# Tuning an antibody Fv against a zinc-ribbon domain-containing protein

An arginine on a loop was the landmark of this site on a zinc-ribbon domain-containing protein, with residues from both chains of the starting Fv gathered around it.

Target: MSYRPIISNVEEASNNEKDGLYEFIFYLADGTECRTFYNRYPEWKMTNITRLQKTPCPVCRKDFICRCMESFRDNLQQQVIDNEWLEKAIVK

Starting Fv: VH: EVQLQQSGAELVRPGASVKLSCTASGFDITSYVMHWVKQRPEQGLEWIGRIYPGSGDTEYDPSFQGKATITADTSSNTAYLELSSLTSEDTAVYYCTRMNDSTAFSLDYWGQGTSVTVSS VL: DIQMTQSPASLSASVGETVTITCRASGNIGNYLAWYQQKQGKSPQLLVYNVAFLADGVPSRFSGSGSGTQYSLKINSLQPEDFGSYYCQHDDSDFRLTFGGGTKLEVK

The predicted pose of the binder on its target:
Amino acid sequence: MSYRPIISNVEEASNNEKDGLYEFIFYLADGTECRTFYNRYPEWKMTNITRLQKTPCPVCRKDFICRCMESFRDNLQQQVIDNEWLEKAIVK
Amino acid sequence: EVQLQQSGAELVRPGASVKLSCTASGFDITSYVMHWVKQRPEQGLEWIGRIYPGSGDTEYDPSFQGKATITADTSSNTAYLELSSLTSEDTAVYYCTRMNDSTAFSLDYWGQGTSVTVSS
Amino acid sequence: DIQMTQSPASLSASVGETVTITCRASGNIGNYLAWYQQKQGKSPQLLVYNVAFLADGVPSRFSGSGSGTQYSLKINSLQPEDFGSYYCQHDDSDFRLTFGGGTKLEVK
């Protein structure tokens, strides 16, 4: 079975509102944490994703830097759209 | 504070070998990818290779295969670059640098560089 | 293997001008691109990551853009401290790096 990420929460990490550049922390149900990079305009578009090194990678099992989460960009973006995660994270 | 402190300048003869060091403080190198970069006088940046210090896994640019050997000592938080069979083409400044996932896999901290001069 | 062609190789400009440096990849690099500034006699420093995100402390007169195979660094209202060399850099899935050939930005 391939890995299936599930977003449990999203927090805004930083923004540059003037240029529409945002960074979020995605908390996944299995405890994985990812940093995501977004362009807001003309529409929200994820431009990169990295796994934070607080837990081993759920795919390659390494506890250091890797790019495995890039394979799930589209899946995670669909969850963001379906659950309005970015809107919720921005509104405090 | 994050720092990468590199070893001092080297004056060496052709055919010799040299081993350069890069000691990290303020972070654990086993959590990052460490890169080495060459810059000849008045020239651009050339990637030499990288190491995952936690596993010891390395990759090299093909032009440095057989020339460069990258190692790490996790107990001293130090990465090493060894250059063998030195020629005048190896005269350059050598930088170590850290790749960080929080900056989208960019090189966010650089050592001060080590000058290597190969002279007859 | 991806090759990065950076242009121009050198550029003379006056304080207050707006300049643009370009980096062209031999294939699609999927936004895995950063820019570095190297002042004379100093180590390179991270300037822009993930195409457009400014590193901490970088002034807003710097901006990065691009996608696919073509990327640009723009400096609005050039300041005296901006002179030096600029490099683009791509990384692949094995974290192999490729640097552009560099652009030397000189005063005049």
């Amino acid at each position: 079975m391939s890995y299936r990420p599930i977003i449990s929460n999203v927090e805004e990490a930083s923004n540059n509102e003037k240029d529409g550049l945002y960074e979020f922390i995605f908390y996944l149900a299995d405890g994985t944490e990812c940093r995501t990079f977004y362009n807001r305009y003309p529409e929200w578009k994820m431009t990169n994703i990295t796994r934070l090194q607080k837990t081993p990678c759920p795919v390659c099992r390494k506890d250091f830097i890797c790019r495995c989460m890039e394979s799930f960009r589209d899946n995670l973006q669909q969850q963001v759209i379906d659950n309005e995660w970015l809107e919720k994270a921005i509104v405090k | 504070e994050v720092q990468l402190q590199q070893s001092g300048a080297e004056l060496v003869r052709p055919g010799a070998s040299v081993k350069l060091s890069c000691t990290a403080s303020g972070f654990d190198i086993t959590s990052y990818v460490m890169h080495w970069v060459k810059q000849r006088p008045e020239q651009g940046l050339e990637w030499i290779g990288r190491i995952y210090p936690g596993s010891g896994d390395t990759e090299y640019d093909p032009s440095f295969q057989g020339k460069a050997t990258i190692t790490a000592d996790t107990s001293s938080n130090t990465a090493y670059l060894e250059l063998s069979s030195l020629t005048s083409e190896d005269t350059a400044v050598y930088y170590c640098t850290r790749m960080n996932d929080s900056t989208a896999f960019s090189l966010d901290y650089w050592g001060q560089g080590t000058s290597v001069t190969v002279s007859s | 293997d991806i090759q990065m062609t950076q242009s121009p190789a050198s550029l003379s400009a006056s304080v207050g001008e707006t300049v643009t440096i370009t980096c062209r990849a031999s294939g699609n690099i999927g936004n895995y691109l950063a820019w570095y500034q190297q002042k004379q006699g100093k180590s390179p420093q991270l300037l822009v990551y993930n195409v457009a995100f400014l590193a901490d402390g970088v002034p807003s007169r710097f901006s990065g853009s691009g996608s696919g195979t073509q990327y640009s660094l723009k400096i609005n209202s050039l300041q005296p401290e901006d002179f030096g060399s600029y490099y683009c850099q791509h990384d692949d899935s094995d974290f192999r790096l490729t640097f552009g050939g560099g652009t030397k930005l000189e005063v005049k």

That arginine, R67, followed the hydrophobic stretch F64, I65 and C66. Nearby strands presented L21, E23 and F37, along with the polar T47, N48 and T50. Binder residues always carry VH or VL here, unlabelled residues are the target's, and numbering is sequential along each chain. All structures and outcomes came from computation, and none was measured. Each mutant was compared with its parent, the best design up to that point.

## 1. VH S31I/F105Y

The binder was altered by VH S31I/F105Y, and its predicted grip tightened. In CDR-H3, VH Y105 kept the ring's packing against T50, I65 and R67 and added a hydrogen bond to the C66 backbone. VH I31 retained the backbone hydrogen bond to Q53. The added hydroxyl was a plausible cause, although neither replacement was tested alone. This mutant became the parent.

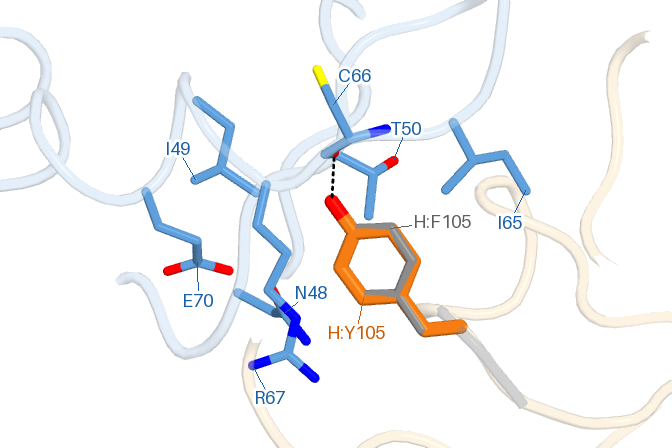
VH F105Y near T50, I65, C66 and R67, with the old side chain gray, the new one orange and target residues blue. Dashes in these pictures mark polar contacts in a single prediction; some don't hold up in repeat predictions, and the text doesn't count them.

## 2. VH V33L and VL F53E

The predicted effect of VH V33L with VL F53E was weaker binding. In CDR-L2, VL F53 had rested on L21, E23 and F37. Glutamate kept only the L21 packing and brought its negative charge close to E23, probably a repulsive pairing. VH L33 still leaned on I65.

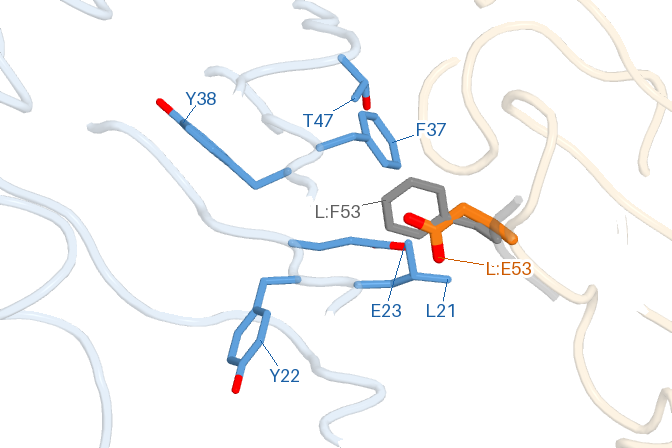
VL F53E beside L21, E23 and F37.

## 3. VL N31G/F95S

For VL N31G/F95S, predicted binding was much lower. VL F95 in CDR-L3 had covered I65, C66 and R67, whereas serine found no lasting contact. VL position 31 only grazed T47 either way, so the missing ring seemed the likelier cause.

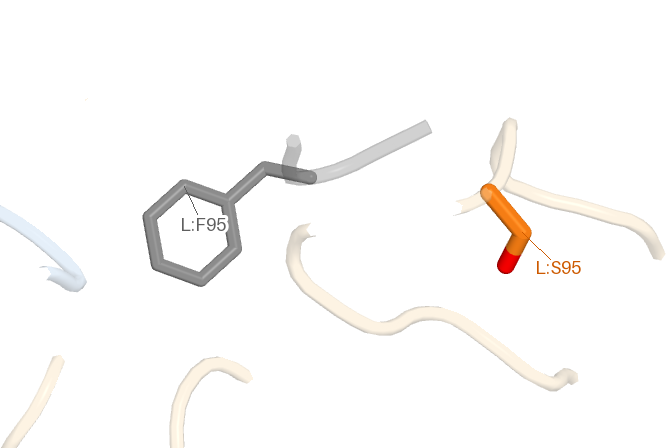
VL F95S, with the old binder laid onto the new pose.

## 4. VL F53H/D92E

With VL F53H/D92E engineered in, the target was expected to find the binder an essentially unchanged partner. Histidine preserved the ring contacts with L21, E23 and F37 and added a hydrogen bond to E23. VL position 92 bonded to R67 through its backbone, which either acid could supply. The parent stayed.

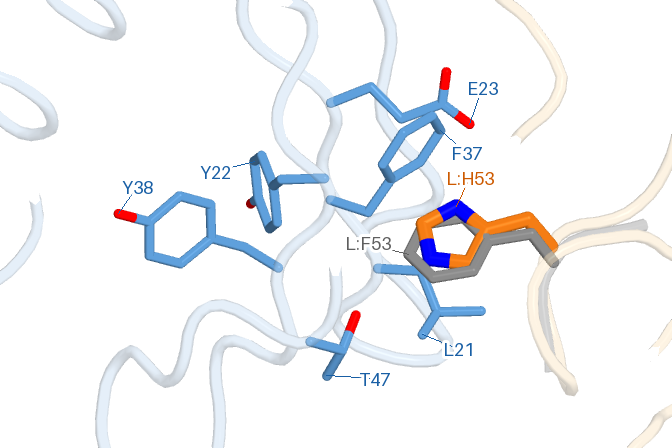
VL F53H beside L21, E23 and F37.

## 5. VL F53L/S93G

VL F53L/S93G was introduced, and the modelled grip loosened sharply. The mutant could not be placed reliably on the target, so no contacts explained the loss. Leucine removed an aromatic ring, and glycine may have made CDR-L3 too flexible.

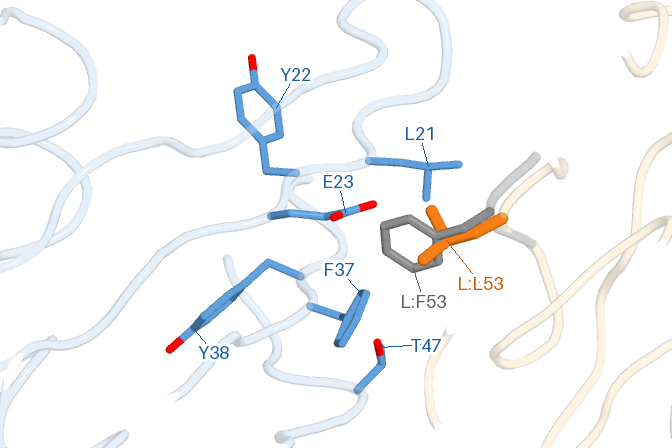
VL F53L with L21, E23 and F37.

## 6. VH Y105T and VL F53A

The expected result of VH Y105T with VL F53A was far weaker binding. VH T105 hydrogen-bonded to R67 but gave up the tyrosine's packing and its bond to C66. VL A53 hardly reached L21 and E23. Two rings went at once, so their separate costs were unknown.

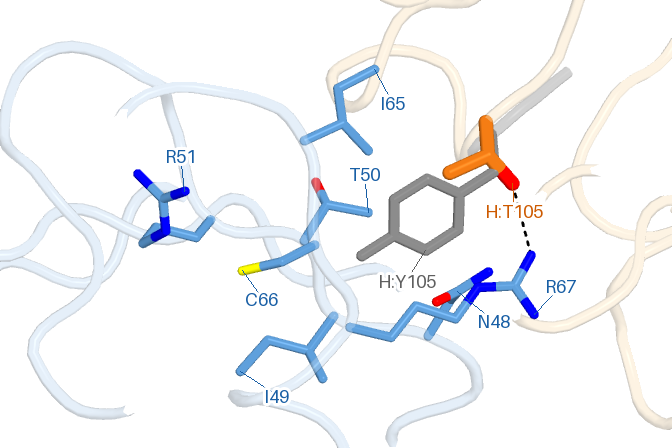
VH Y105T near T50, I65, C66 and R67.

## 7. VH I31Y/D101R

For VH I31Y/D101R, computed binding was lower. In CDR-H3, VH R101 reached L52 and the R51 backbone, but lost the aspartate's hydrogen bond to Q53 and set a positive charge beside R51. VH Y31 lost its position's bond to Q53 too. Repulsion and the release of Q53 may both have contributed.

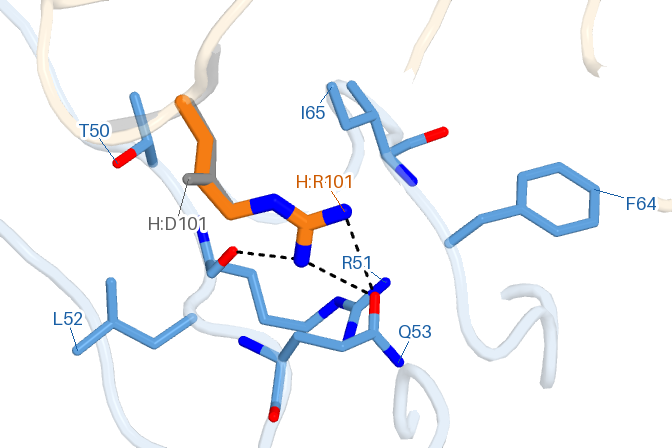
VH D101R near T50, R51, L52 and Q53.

## 8. VH Y52F and VL S93R

With VH Y52F and VL S93R built in, the target was predicted to find a tighter partner. VH F52 in CDR-H2 lay against F64 as the tyrosine had. VL S93 had only brushed R67, while the arginine made a backbone hydrogen bond to it. VL Y32 and VL D91 each lost an R67 contact, so the net gain had no obvious single source. Both replacements entered the parent.

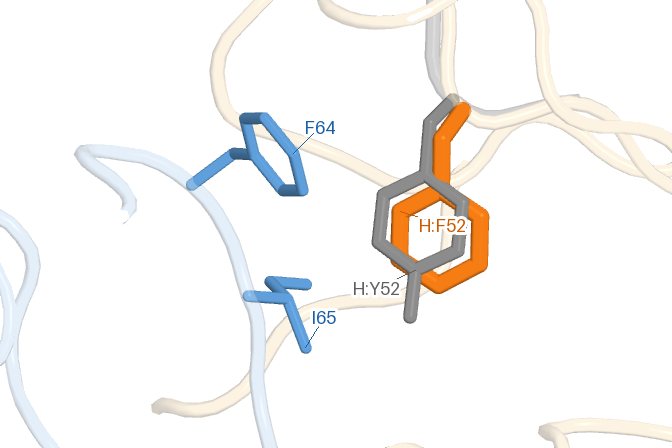
VH Y52F beside F64 and I65.

## 9. VH G54Y/S55Y

The binder received VH G54Y/S55Y, and its predicted hold loosened. Both CDR-H2 tyrosines lay against F64, which VH S55 had already done, while VL R93 lost its backbone bond to R67. The added bulk may have shifted how the Fv sat.

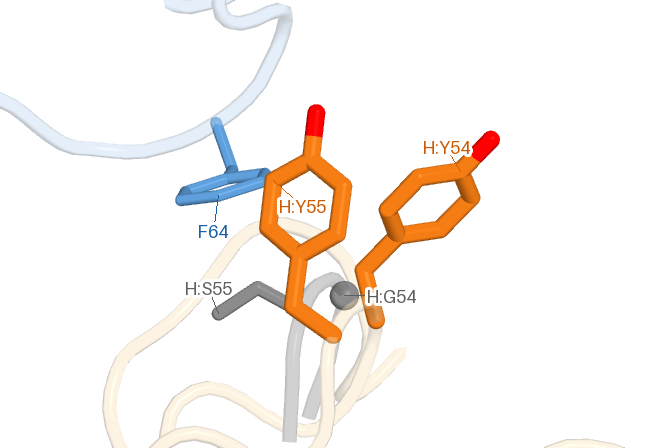
VH G54Y/S55Y beside F64.

## 10. VH D101N and VL D91V

The computed effect of VH D101N with VL D91V was weaker binding. Valine in CDR-L3 could not replace the salt bridge from VL D91 to R67, a probable cost. VH N101 hydrogen-bonded to the R51 backbone in place of Q53 and no longer packed against T50.

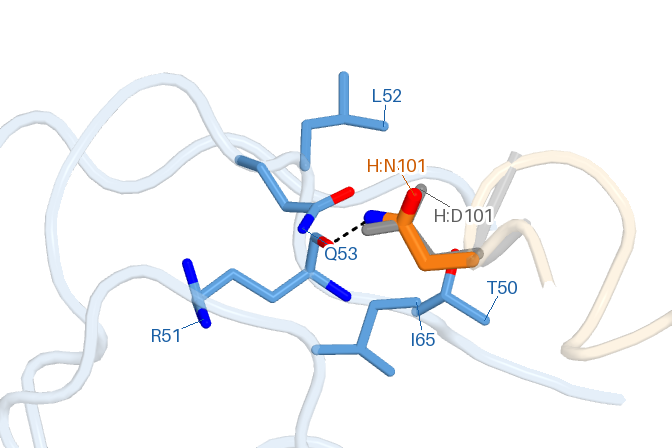
VH D101N near T50, R51, Q53 and I65.

## 11. VH D101T/S102E

For VH D101T/S102E, predicted binding was much higher. Threonine kept the aspartate's contacts with T50, Q53 and I65, and VH E102 kept the serine's backbone bond to R35. Elsewhere, VH I31 gained packing with D63 and VH F52 with I65. Neutral threonine may have been easier to bury, and glutamate may have suited the positive R35, but the contacts did not settle it. This mutant became the parent.

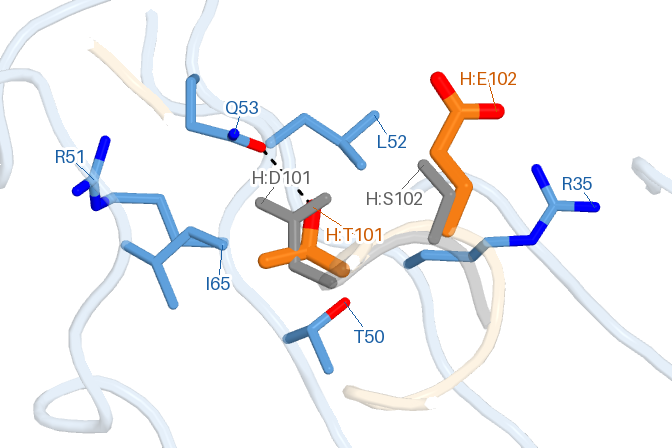
VH D101T/S102E near R35, T50, Q53 and I65.

## 12. VH F52W and VL F53M

Carrying VH F52W and VL F53M, the binder was expected to be a looser partner. Tryptophan held F64 but lost I65. Methionine kept L21, E23 and F37 but lost Y22, which VL F53 touched in this parent. Phenylalanine's shape apparently fitted better at one or both positions.

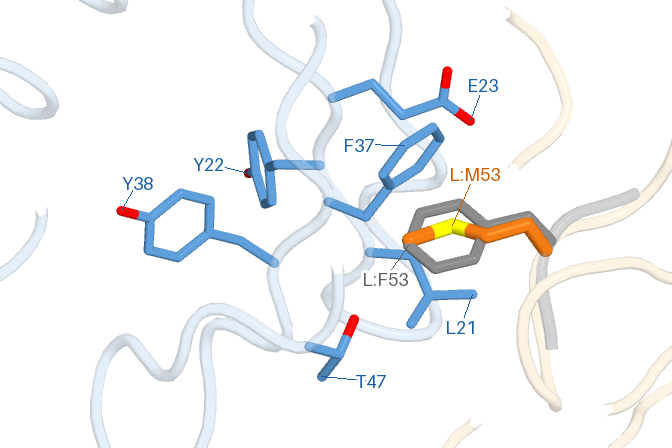
VL F53M beside L21, Y22, E23 and F37.

## 13. VL D91L/R93K

The binder was altered by VL D91L/R93K, and its computed grip loosened greatly. In the parent, VL D91 formed a salt bridge with R67 and VL R93 another with E70. Leucine could not make the first, but without a trustworthy model of this complex, the fate of the second was unknown.

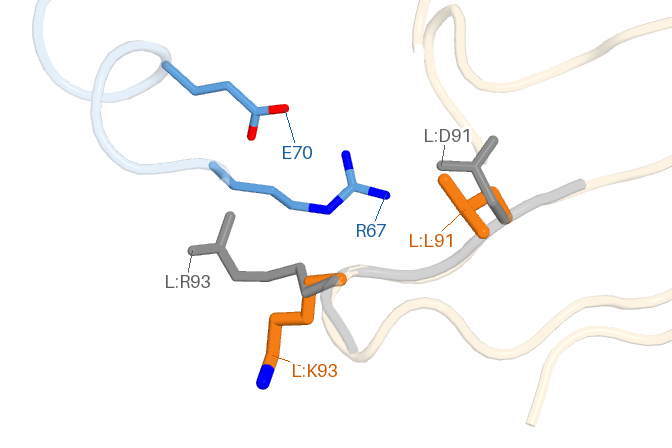
VL D91L/R93K laid onto the parent's pose, with R67 and E70.

## 14. VL D91N/F95Y

The predicted effect of VL D91N/F95Y was far weaker binding. Asparagine reduced the R67 salt bridge to a hydrogen bond, and VL Y95 kept R67 but lost I65 and C66. Both changes looked conservative, yet a lost charge, a hydroxyl at a hydrophobic patch, or both apparently cost a great deal.

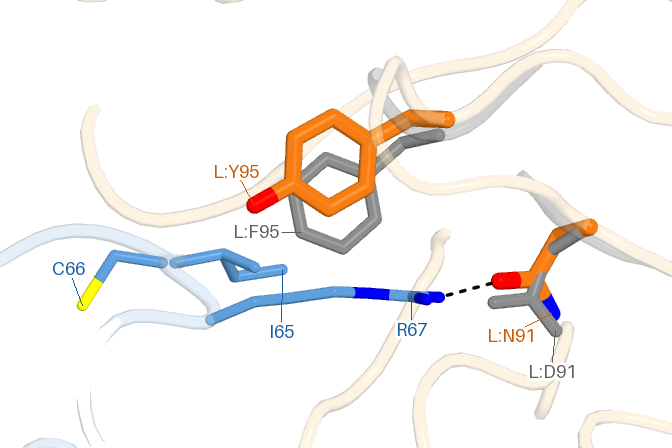
VL D91N/F95Y beside I65, C66 and R67.

## 15. VH V33L/G54F

For VH V33L/G54F, modelled binding was lower. VH L33 in CDR-H1 largely lost I65, and VH F54 gained F64 as VH S55 let go of it. Leucine at VH 33 and a ring at VH 54 had each appeared in an earlier losing pair, which cast suspicion on both.

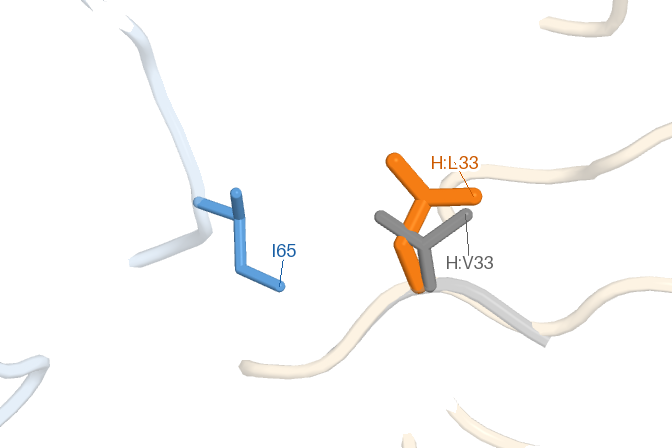
VH V33L beside I65.

## 16. VH Y32N and VL N50Y

With VH Y32N and VL N50Y engineered in, the target was predicted to find a much looser partner. VL N50 in CDR-L2 had hydrogen-bonded to T47 and N48. Tyrosine lay against both but bonded only to the T47 backbone, and VH T101 lost its T50 packing and Q53 bond. VH position 32 stayed marginal, suggesting that the bulkier VL residue disturbed the fit.

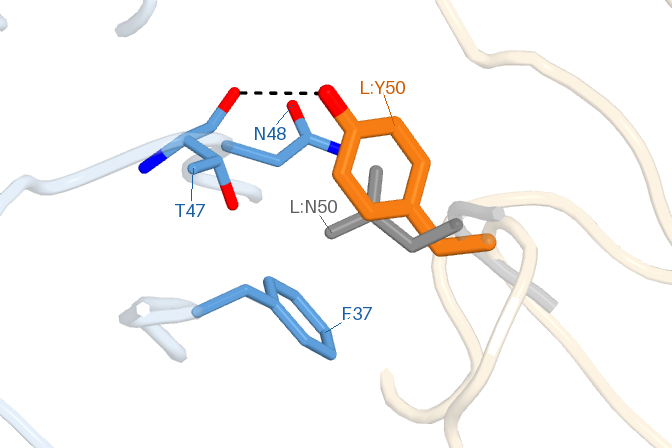
VL N50Y near F37, T47 and N48.

## 17. VH I31V and VL Y32D

VH I31V and VL Y32D were introduced, and the predicted grip stayed about as it was. Aspartate in CDR-L1 lost the tyrosine's hydrogen bond and packing with E70. VH V31 kept Q53 and D63, and traded F64 packing for a backbone-to-backbone bond with I65. Gains and losses may have cancelled, and the parent was retained.

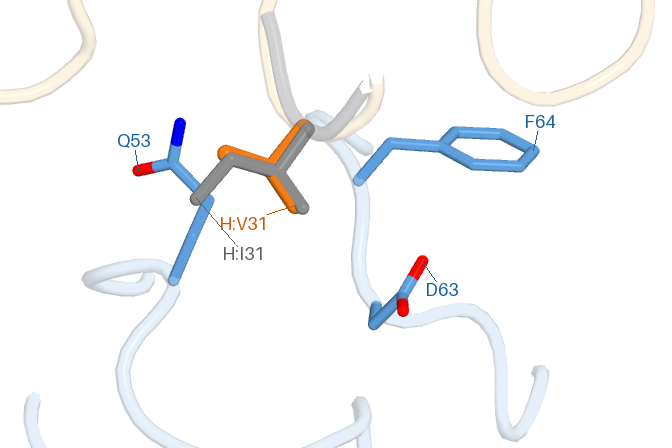
VH I31V near Q53, D63 and F64.

## The resulting design and its lessons

The best design was mutant 11, carrying VH S31I/Y52F/D101T/S102E/F105Y and VL S93R. It was predicted to bind far better than the starting Fv.

Final Fv: VH: EVQLQQSGAELVRPGASVKLSCTASGFDITIYVMHWVKQRPEQGLEWIGRIFPGSGDTEYDPSFQGKATITADTSSNTAYLELSSLTSEDTAVYYCTRMNTETAYSLDYWGQGTSVTVSS VL: DIQMTQSPASLSASVGETVTITCRASGNIGNYLAWYQQKQGKSPQLLVYNVAFLADGVPSRFSGSGSGTQYSLKINSLQPEDFGSYYCQHDDRDFRLTFGGGTKLEVK

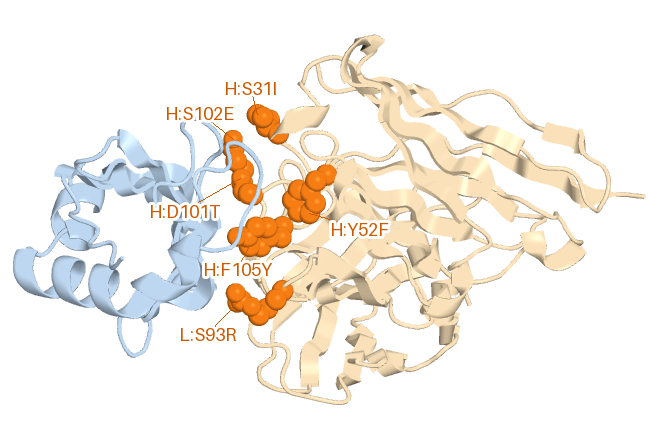
The final complex, with the target pale blue, the binder pale orange and side chains that differ from the start shown as orange spheres.

Since replacements came in pairs, preferences at single positions remained inferences. Around I65, C66 and R67, the predictions favored tyrosine at VH 105 and phenylalanine at VL 95, with VL D91 and VL R93 matching the charges of R67 and E70. They also favored phenylalanine at VH 52 against F64 and I65, and a flat ring, phenylalanine or histidine, at VL 53 over L21, E23 and F37. Compact polar residues suited the T47 to T50 strand, namely VL N50 and VH T101, the latter alongside VH E102.

The predictions went against removing those rings, neutralizing VL D91, or placing like charges beside E23 or R51. Extra bulk at VH 33, 52, 54 or 55, or at VL 50, likewise appeared only in mutants with weaker predicted binding, even when it added contacts.